Shaping an antibody against a DUF2922 domain-containing protein

A binder that covers greasy side chains next to charged and polar ones has two jobs: it must fit the first closely and replace the water it strips from the second. The chosen site on the DUF2922 domain-containing protein from Moorella thermoacetica posed this problem across strands, helix and loops. Every structure and binding outcome described here was computed, and none was measured.

Target sequence: MPTKRLELIFQNAAGRRTTLVIQEPRENLTEADVRAAMDLILARNIFTSPGGDLTAITGARIVTRDVTDIIAS

Starting antibody variable domains, numbered sequentially along each chain: VH: EVQLVESGGGLVQPGGSLRLSCAASGFTDDSDDHHWVRQAPGKGLEWVGAIIGVIGPANYADSVKGRFTISADTSKNTAYLQMNSLRAEDTAVYYCARFGDDDDDNGFAYWGQGTLVTVSS VL: DIQMTQSPSSLSASVGDRVTITCRASQVLDPVVAWYQQKPGKAPKLLIYANDKLQSGVPSRFSGSGSGTDFTLTISSLQPEDFATYYCQQHSKGLRTFGQGTKVEIK

The two are predicted to dock like this:
């Protein structure tokens, strides 16, 4: 079965990109859902990074991993 | 009326697991932060962690990282605290809490009444 | 390691007294501070948020002040219902840390 993760990509206070990862995100997330949550993360200072607090949204993506064994173990 | 109700507390042996629930009702906006705060008997308050319930990113205090997992079910307006590898020092009343409605209100305006977890042989 | 050092740990006061409780933040400057009241067997109640903003429904005898590393909760005229334990709480860098608490007792 393919696995999915949601990557929330922010800029931090050092000007660098940092990513929060959600494993197995729920189905049917919309751009509006994701943007609202990212806005809340920025407004409420719930998360930080080694380069400082999160300052801006850079993007968000779903990454799908599908593994097919050629030689089954 | 705004309510948070914790459940699932009880007695558990060291190394055991327990799952707490926090049912929320009466909230009129889509603010979706869920916090857990605990208080050992006769001691002060300790923030445990938080989740954004719609998409599920979570942050944890160092004392519980790797052992506790916060999750949420937005269709039930319920957050969960899964506690694994429990230790005697995890004995506490566990509260769920949420921020107030003001945009810059980072104080916990809403609290449940707490559920007691006792980790003992 | 971010800590909030609350003082005093306890105090005795009479109704009508002015009471001052302080918190000092370590290893962080200009945190955002909240203050809570807790009575035995009850959940904490938010009094002050964002350093100096009064929570809705909280009497105006409560006030918060401070900046940098030093923060203060003041009760201008102590009432019988104010005998409780008080906690400060900071947030910065994604973490929330509470002080150890100050118990206010009747003299």
């Amino acid at each position: 079965m393919p696995t999915k993760r949601l990557e929330l990509i922010f800029q931090n206070a050092a000007g660098r990109r940092t990513t929060l990862v959600i494993q197995e995100p729920r189905e049917n997330l919309t751009e509006a859902d994701v943007r609202a949550a990212m806005d809340l993360i920025l407004a409420r200072n719930i998360f930080t990074s080694p380069g400082g607090d999160l300052t801006a949204i850079t993007g968000a993506r779903i990454v799908t991993r599908d593994v097919t064994d050629i030689i089954a173990s | 009326e705004v309510q948070l109700v914790e459940s699932g507390g009880g007695l558990v042996q060291p190394g055991g697991s327990l799952r707490l629930s926090c049912a929320a009702s009466g909230f009129t906006d889509d603010s979706d932060d869920h916090h857990w705060v605990r208080q050992a008997p006769g001691k002060g308050l300790e923030w445990v962690g938080a989740i954004i319930g719609v998409i599920g990113p979570a942050n944890y205090a160092d004392s519980v990282k790797g052992r506790f997992t916060i999750s949420a079910d937005t269709s039930k307006n319920t957050a969960y605290l899964q506690m694994n590898s429990l230790r005697a020092e995890d004995t506490a009343v566990y509260y769920c809490a949420r921020f107030g409605d003001d945009d810059d209100d980072n104080g916990f305006a809403y609290w449940g009444q707490g559920t007691l977890v006792t980790v003992s042989s | 390691d971010i800590q909030m050092t609350q003082s005093p740990s306890s105090l005795s006061a009479s109704v009508g007294d002015r009471v001052t409780i302080t918190c000092r933040a370590s290893q962080v400057l200009d945190p955002v501070v909240a203050w809570y009241q807790q009575k035995p067997g009850k959940a904490p109640k938010l009094l002050i948020y964002a350093n100096d903003k009064l929570q809705s429904g909280v009497p105006s005898r409560f006030s918060g002040s401070g900046s940098g590393t030093d923060f203060t909760l003041t009760i201008s005229s102590l009432q019988p219902e104010d005998f409780a334990t008080y906690y400060c709480q900071q947030h910065s860098k994604g973490l929330r840390t509470f002080g150890q608490g100050t118990k206010v007792e009747i003299k």

At the start, the heavy-chain CDR-H2 loop lay against hydrophobic target residues, including Leu6, Leu8, Ile22, Ala37, Leu40 and Phe47. The heavy-chain CDR-H3 and light-chain CDR-L3 loops met the target around Arg44 and Asn45. Each trial was made from, and compared with, the best design so far.

The first trial, heavy-chain Ile52Leu, gave a poorer predicted binder. The isoleucine had rested against target Leu40 and Ile46, whereas the leucine variant could not be placed reliably on the target. The two residues are isomers, so the difficulty may have been shape: leucine branches farther from the backbone.

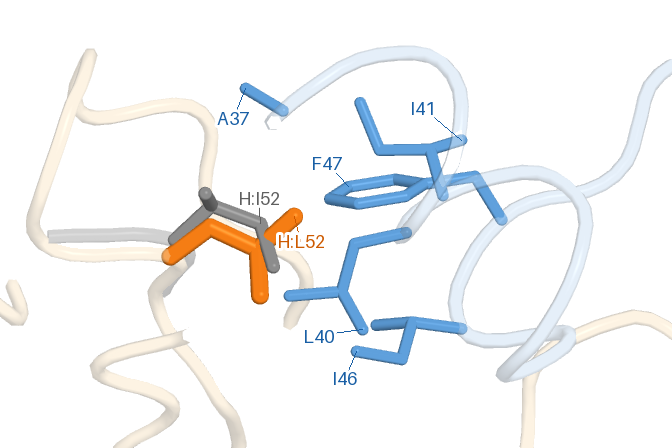
Heavy-chain Ile52Leu near target Leu40 and Ile46, with the old side chain in gray, the new one in orange and target residues in blue. The close-ups each come from a single predicted structure, whose polar contacts are dashed; a bond that most other predictions lack is treated as absent in the text.

Heavy-chain Pro57Leu was expected to enhance affinity greatly. Proline in this CDR-H2 position had touched target Ile22 and Phe47. Leucine kept both and extended to Leu20 on the target's strand, probably burying more hydrophobic surface. The mutation was carried forward.

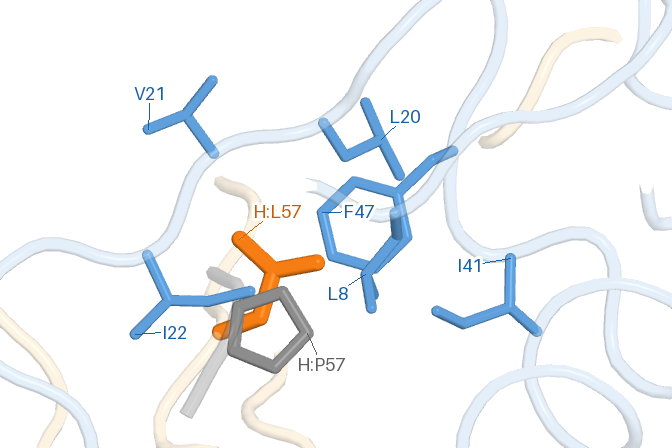
Heavy-chain Pro57Leu beside target Leu20, Ile22 and Phe47.

With heavy-chain Ser31Thr, predicted affinity stayed about level. This CDR-H1 serine only grazed target Arg44, and threonine found no lasting partner, so the added methyl group apparently had little to act on.

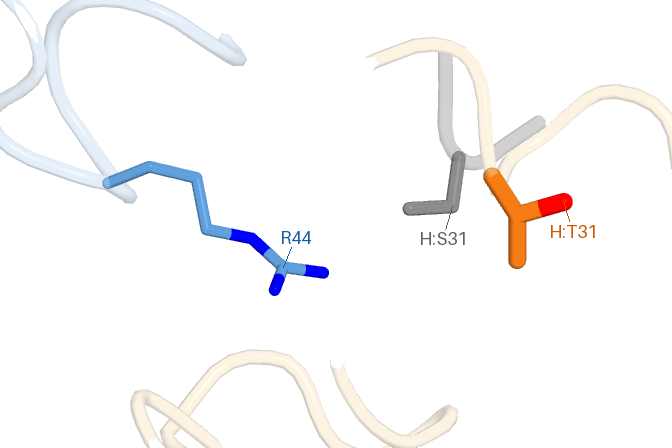
Heavy-chain Ser31Thr near target Arg44.

Light-chain Gly94Arg left predicted binding essentially unchanged. The glycine's backbone hydrogen bond to target Asn45 gave way to arginine contact with Thr48. Among other shifts, light-chain Ser92 picked up a bond to Asn45, which may have compensated. Glycine was retained.

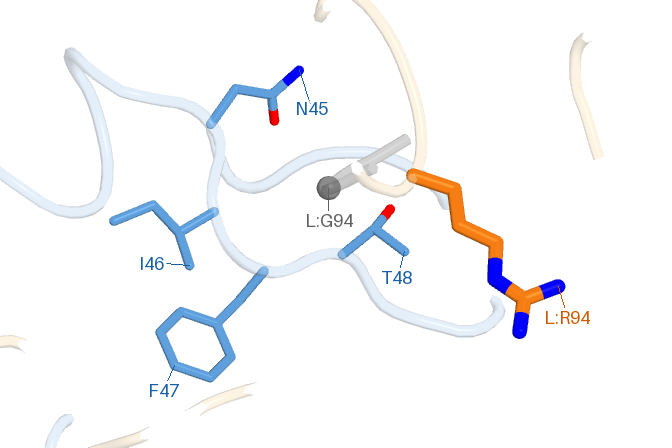
Light-chain Gly94Arg beside target Asn45 and Thr48.

Heavy-chain Leu57Val was expected to reduce affinity. The shorter valine still met target Ile22 and Phe47 but, like the original proline, missed Leu20. This supported the idea that the position needed reach as well as hydrophobicity.

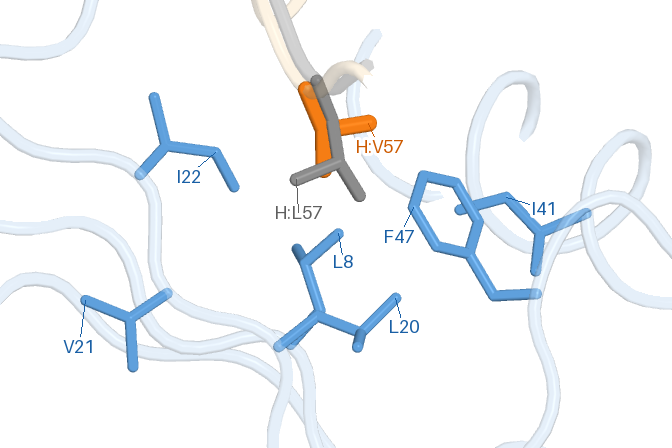
Heavy-chain Leu57Val beside target Leu20, Ile22 and Phe47.

Light-chain Gly94Ala made little difference to predicted affinity. Alanine nestled against target Ile46, Phe47 and Thr48, but the backbone bond to Asn45 disappeared. The exchange seemed to be an even one, and glycine stayed.

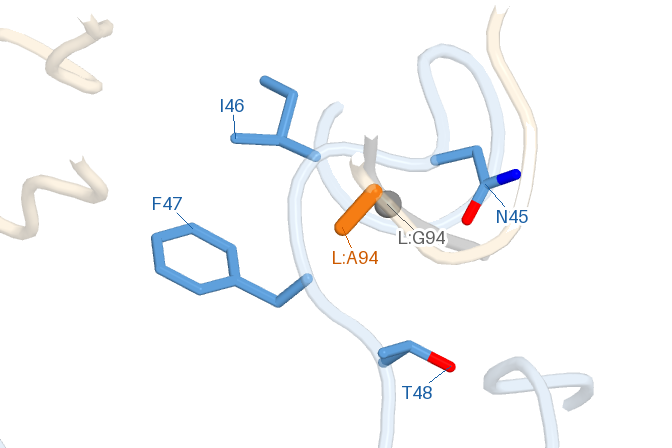
Light-chain Gly94Ala beside target Asn45, Ile46, Phe47 and Thr48.

Heavy-chain Gly100Pro produced a better predicted binder and was kept. Glycine had by now only brushed target Arg44, and proline made no persistent contact. The gains lay elsewhere: heavy-chain Asp33 met target Arg44, while heavy-chain His35 and Ala50 met target Ile46. Proline restricts backbone motion, so it may have helped by holding CDR-H3 in a suitable shape.

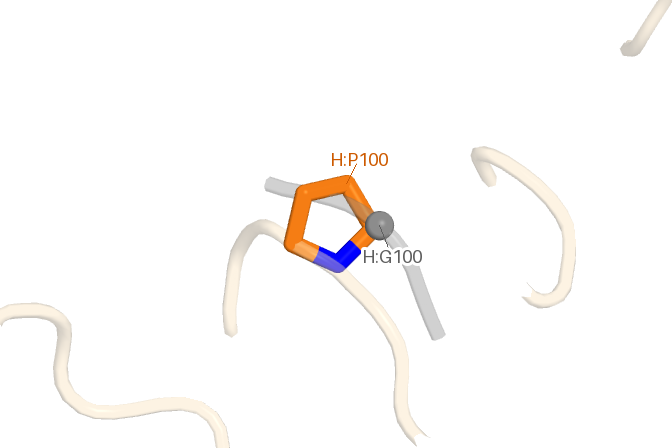
Heavy-chain Gly100Pro, with no target residue near enough to be drawn.

Heavy-chain Val54Ile/light-chain Lys93Ser had no clear effect on predicted affinity. Isoleucine touched target Asp33 just as valine had. Serine gave up the lysine's backbone hydrogen bond to target Asp53 and only skimmed that loop, while heavy-chain Asp102 gained contact with target Leu40. The individual effects could not be separated, and neither mutation was adopted.

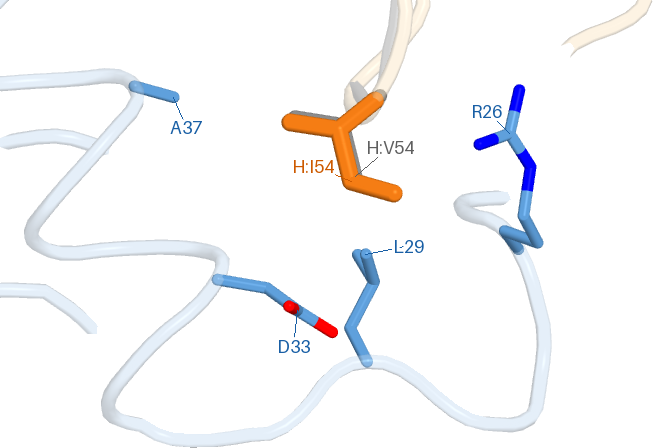
Heavy-chain Val54Ile near target Asp33 and Ala37.

After heavy-chain Ile55Val, the design was a comparable predicted binder. Isoleucine had contacted target Leu29 and Ala37, and valine contacted Leu6 and Ala37. This hydrophobic patch seemed to accept either branched side chain, and isoleucine remained.

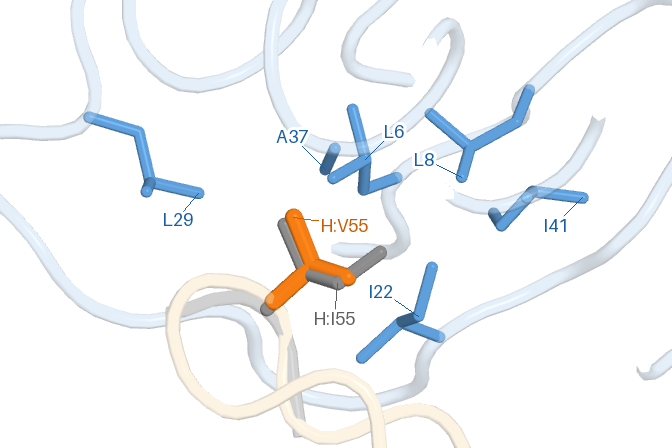
Heavy-chain Ile55Val among target Leu6, Leu29 and Ala37.

Heavy-chain Ile55Gln was expected to reduce affinity sharply. Where isoleucine had sat against target Leu29 and Ala37, the glutamine variant yielded no trustworthy binding arrangement. A polar amide is costly to bury without hydrogen-bond partners, which could explain why glutamine fared so much worse than valine.

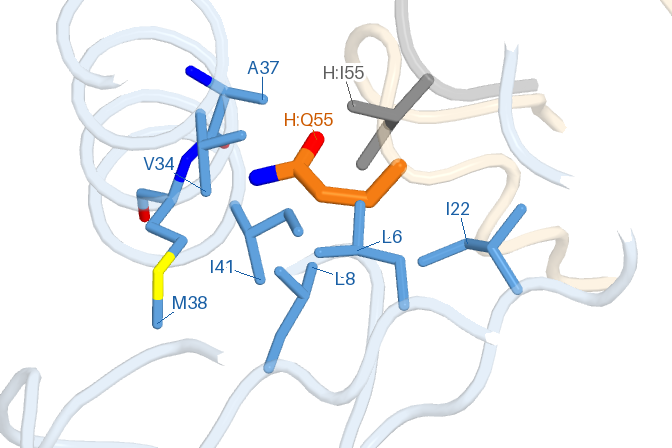
Heavy-chain Ile55Gln, overlaid on the earlier design's pose, near target Leu6, Leu8, Ile22 and Ala37.

Heavy-chain Leu57Tyr/Asp101Gly made a poorer predicted binder. Tyrosine kept the leucine's partners and added target Val21, but glycine lost the backbone hydrogen bond that heavy-chain Asp101 had made to target Arg44. The bond from light-chain Lys93 to target Asp53 also went, although new ones formed to target Asn45. A bulky ring or a looser CDR-H3 could have been responsible.

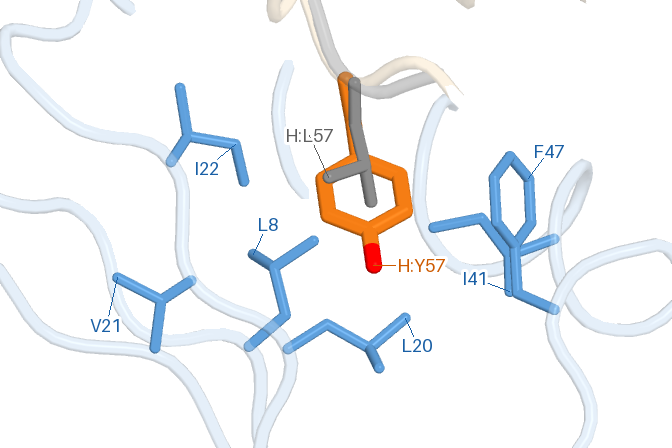
Heavy-chain Leu57Tyr beside target Leu20, Val21, Ile22 and Phe47.

Heavy-chain Ala58Val/light-chain Gly94Leu was a much poorer predicted binder. Valine, like alanine, hardly reached target Phe47, and leucine lost even the glycine's faint contacts with the target loop around Asn45. Heavy-chain His35 and Ala50 came away from target Ile46, and light-chain Lys93 from target Asp53. The added bulk may have disturbed the fit, but neither mutation was tested alone.

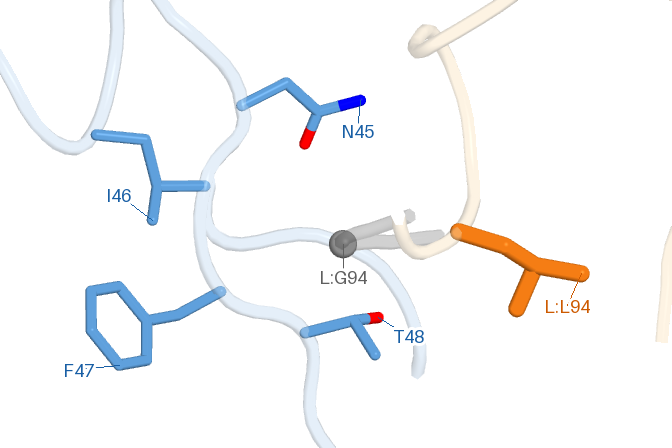
Light-chain Gly94Leu near target Asn45, Ile46, Phe47 and Thr48.

Heavy-chain Ile52Val/Phe99Thr was expected to enhance affinity, and both mutations were carried forward. Valine kept contact with target Ala37 and Leu40 while giving up Ile41. Phenylalanine had simply leaned on target Arg44, whereas threonine both touched it and hydrogen-bonded to it. Heavy-chain Asp105 also gained a backbone bond to that arginine, and heavy-chain Val54 and Asp103 reached target Ala37 and Ala43, respectively, though some contact with Ile46 was lost. The smaller side chains may have let the loops settle closer to the helix, but the credit belonged to the pair.

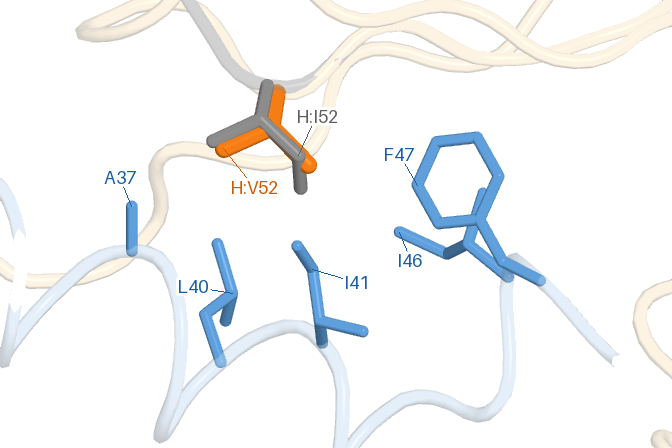
Heavy-chain Ile52Val beside target Ala37, Leu40 and Ile41.

Heavy-chain Thr99Val/light-chain Gly94Ser was expected to reduce affinity. Valine resembles threonine without its hydroxyl, and it touched target Arg44 without the hydrogen bond. Serine traded the glycine's backbone bond to target Asn45 for one to Asp53 and contact with Thr48. Heavy-chain Asp102 also lost its bond to target Arg44. Either mutation could have caused the decline.

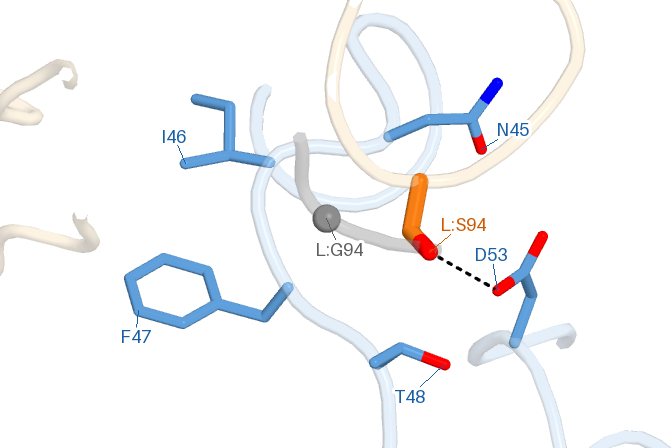
Light-chain Gly94Ser beside target Asn45, Thr48 and Asp53.

Light-chain Gly94Ala, tried again on the current design, gave a far poorer predicted binder. As before, alanine met target Ile46, Phe47 and Thr48 and lost the bond to Asn45, now also bonding to Asp53. This time heavy-chain Val54 left target Ala37, and heavy-chain Asp105 lost its bond to target Arg44. The contacts did not fully explain so large a drop, but the intervening heavy-chain mutations may have created a fit with less room for adjustment. A substitution that was neutral in one design proved costly in another.

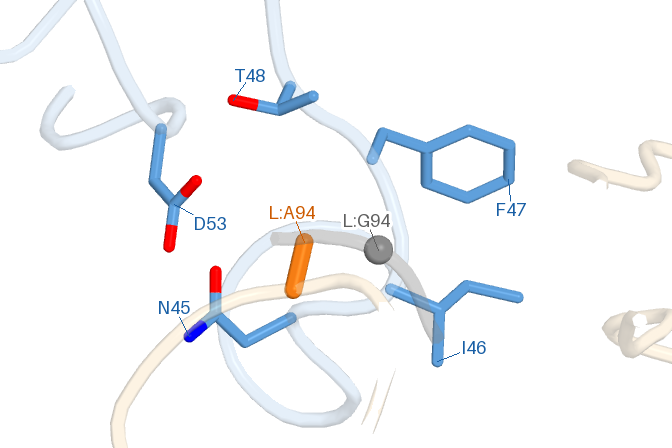
Light-chain Gly94Ala beside target Asn45, Ile46, Phe47, Thr48 and Asp53.

For heavy-chain Val54Ile/light-chain His91Tyr, the expected result was reduced affinity. Isoleucine kept target Asp33 but exchanged Ala37 for Arg26. Tyrosine lay against target Asn45 and bonded to it through the backbone, where histidine had made only a glancing contact. Meanwhile, heavy-chain Asp102 and Asp105 lost their bonds to target Arg44, a loss that may have outweighed the gains.

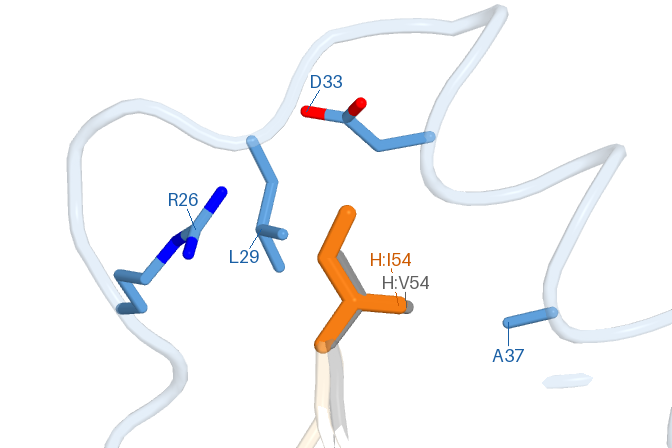
Heavy-chain Val54Ile near target Arg26, Asp33 and Ala37.

Heavy-chain Val54Ile/Asp103Leu left predicted affinity much as it was. Isoleucine gave up target Ala37, touched Leu29 and Asp33, and made a backbone bond to Arg26. Leucine extended the aspartate's contact with target Ala43 to Asp39 and Leu40, adding a backbone bond to Arg44. However, heavy-chain Ile55 lost target Leu29, and heavy-chain Asn106 stopped resting against target Arg44. The wider contacts brought no clear benefit, and the pair was not kept.

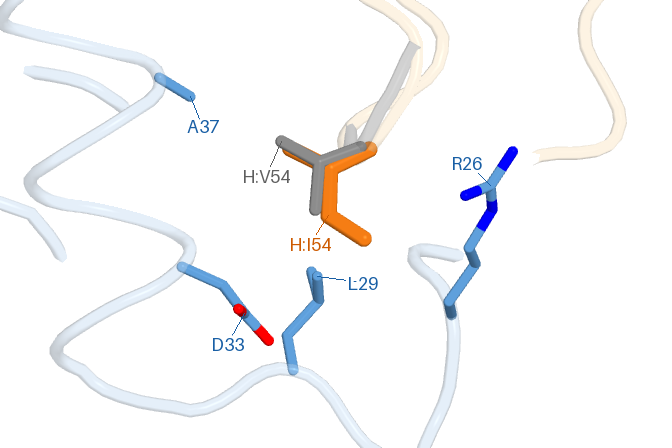
Heavy-chain Val54Ile near target Arg26, Leu29, Asp33 and Ala37.

The best design overall carried heavy-chain Ile52Val/Pro57Leu/Phe99Thr/Gly100Pro with an unchanged light chain. It was a far better predicted binder than the starting antibody, and its interface was modelled with confidence.

Final sequences: VH: EVQLVESGGGLVQPGGSLRLSCAASGFTDDSDDHHWVRQAPGKGLEWVGAIVGVIGLANYADSVKGRFTISADTSKNTAYLQMNSLRAEDTAVYYCARTPDDDDDNGFAYWGQGTLVTVSS VL: DIQMTQSPSSLSASVGDRVTITCRASQVLDPVVAWYQQKPGKAPKLLIYANDKLQSGVPSRFSGSGSGTDFTLTISSLQPEDFATYYCQQHSKGLRTFGQGTKVEIK

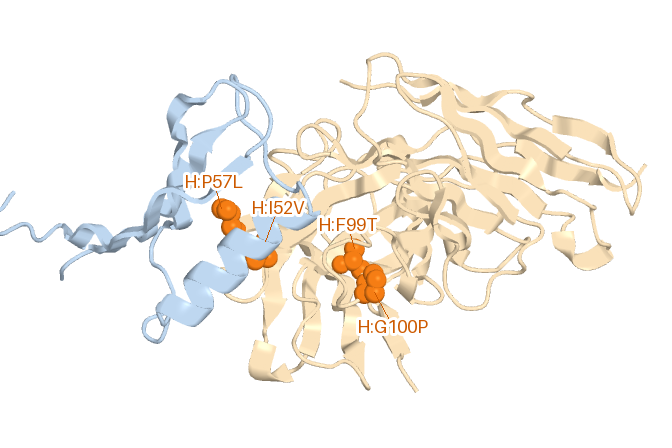
The whole final complex, with the target in pale blue, the antibody in pale orange and side chains that differ from the start as orange spheres.

On the target's hydrophobic face, the predictions favored aliphatic side chains of well-matched length. Heavy-chain position 57 did best with leucine, which spanned target Leu20, Ile22 and Phe47. Heavy-chain position 55 accepted isoleucine or valine near target Ala37, and the best design had compact valines at heavy-chain positions 52 and 54 against the helix.

Around target Arg44, the predictions favored polar partners. In the final model these were a salt bridge from heavy-chain Asp33, a hydrogen bond from heavy-chain Thr99 and backbone bonds from CDR-H3, which was probably steadied by Pro100. Heavy-chain Asn59 and light-chain Arg96 bonded to the target backbone between Arg44 and Ile46, while light-chain Lys93 and Gly94 used their own backbones to reach target Asp53 and Asn45. The predictions argued against leucine at heavy-chain position 52, polar glutamine at 55, a shorter side chain at 57 and, in the final design, even alanine in place of light-chain Gly94.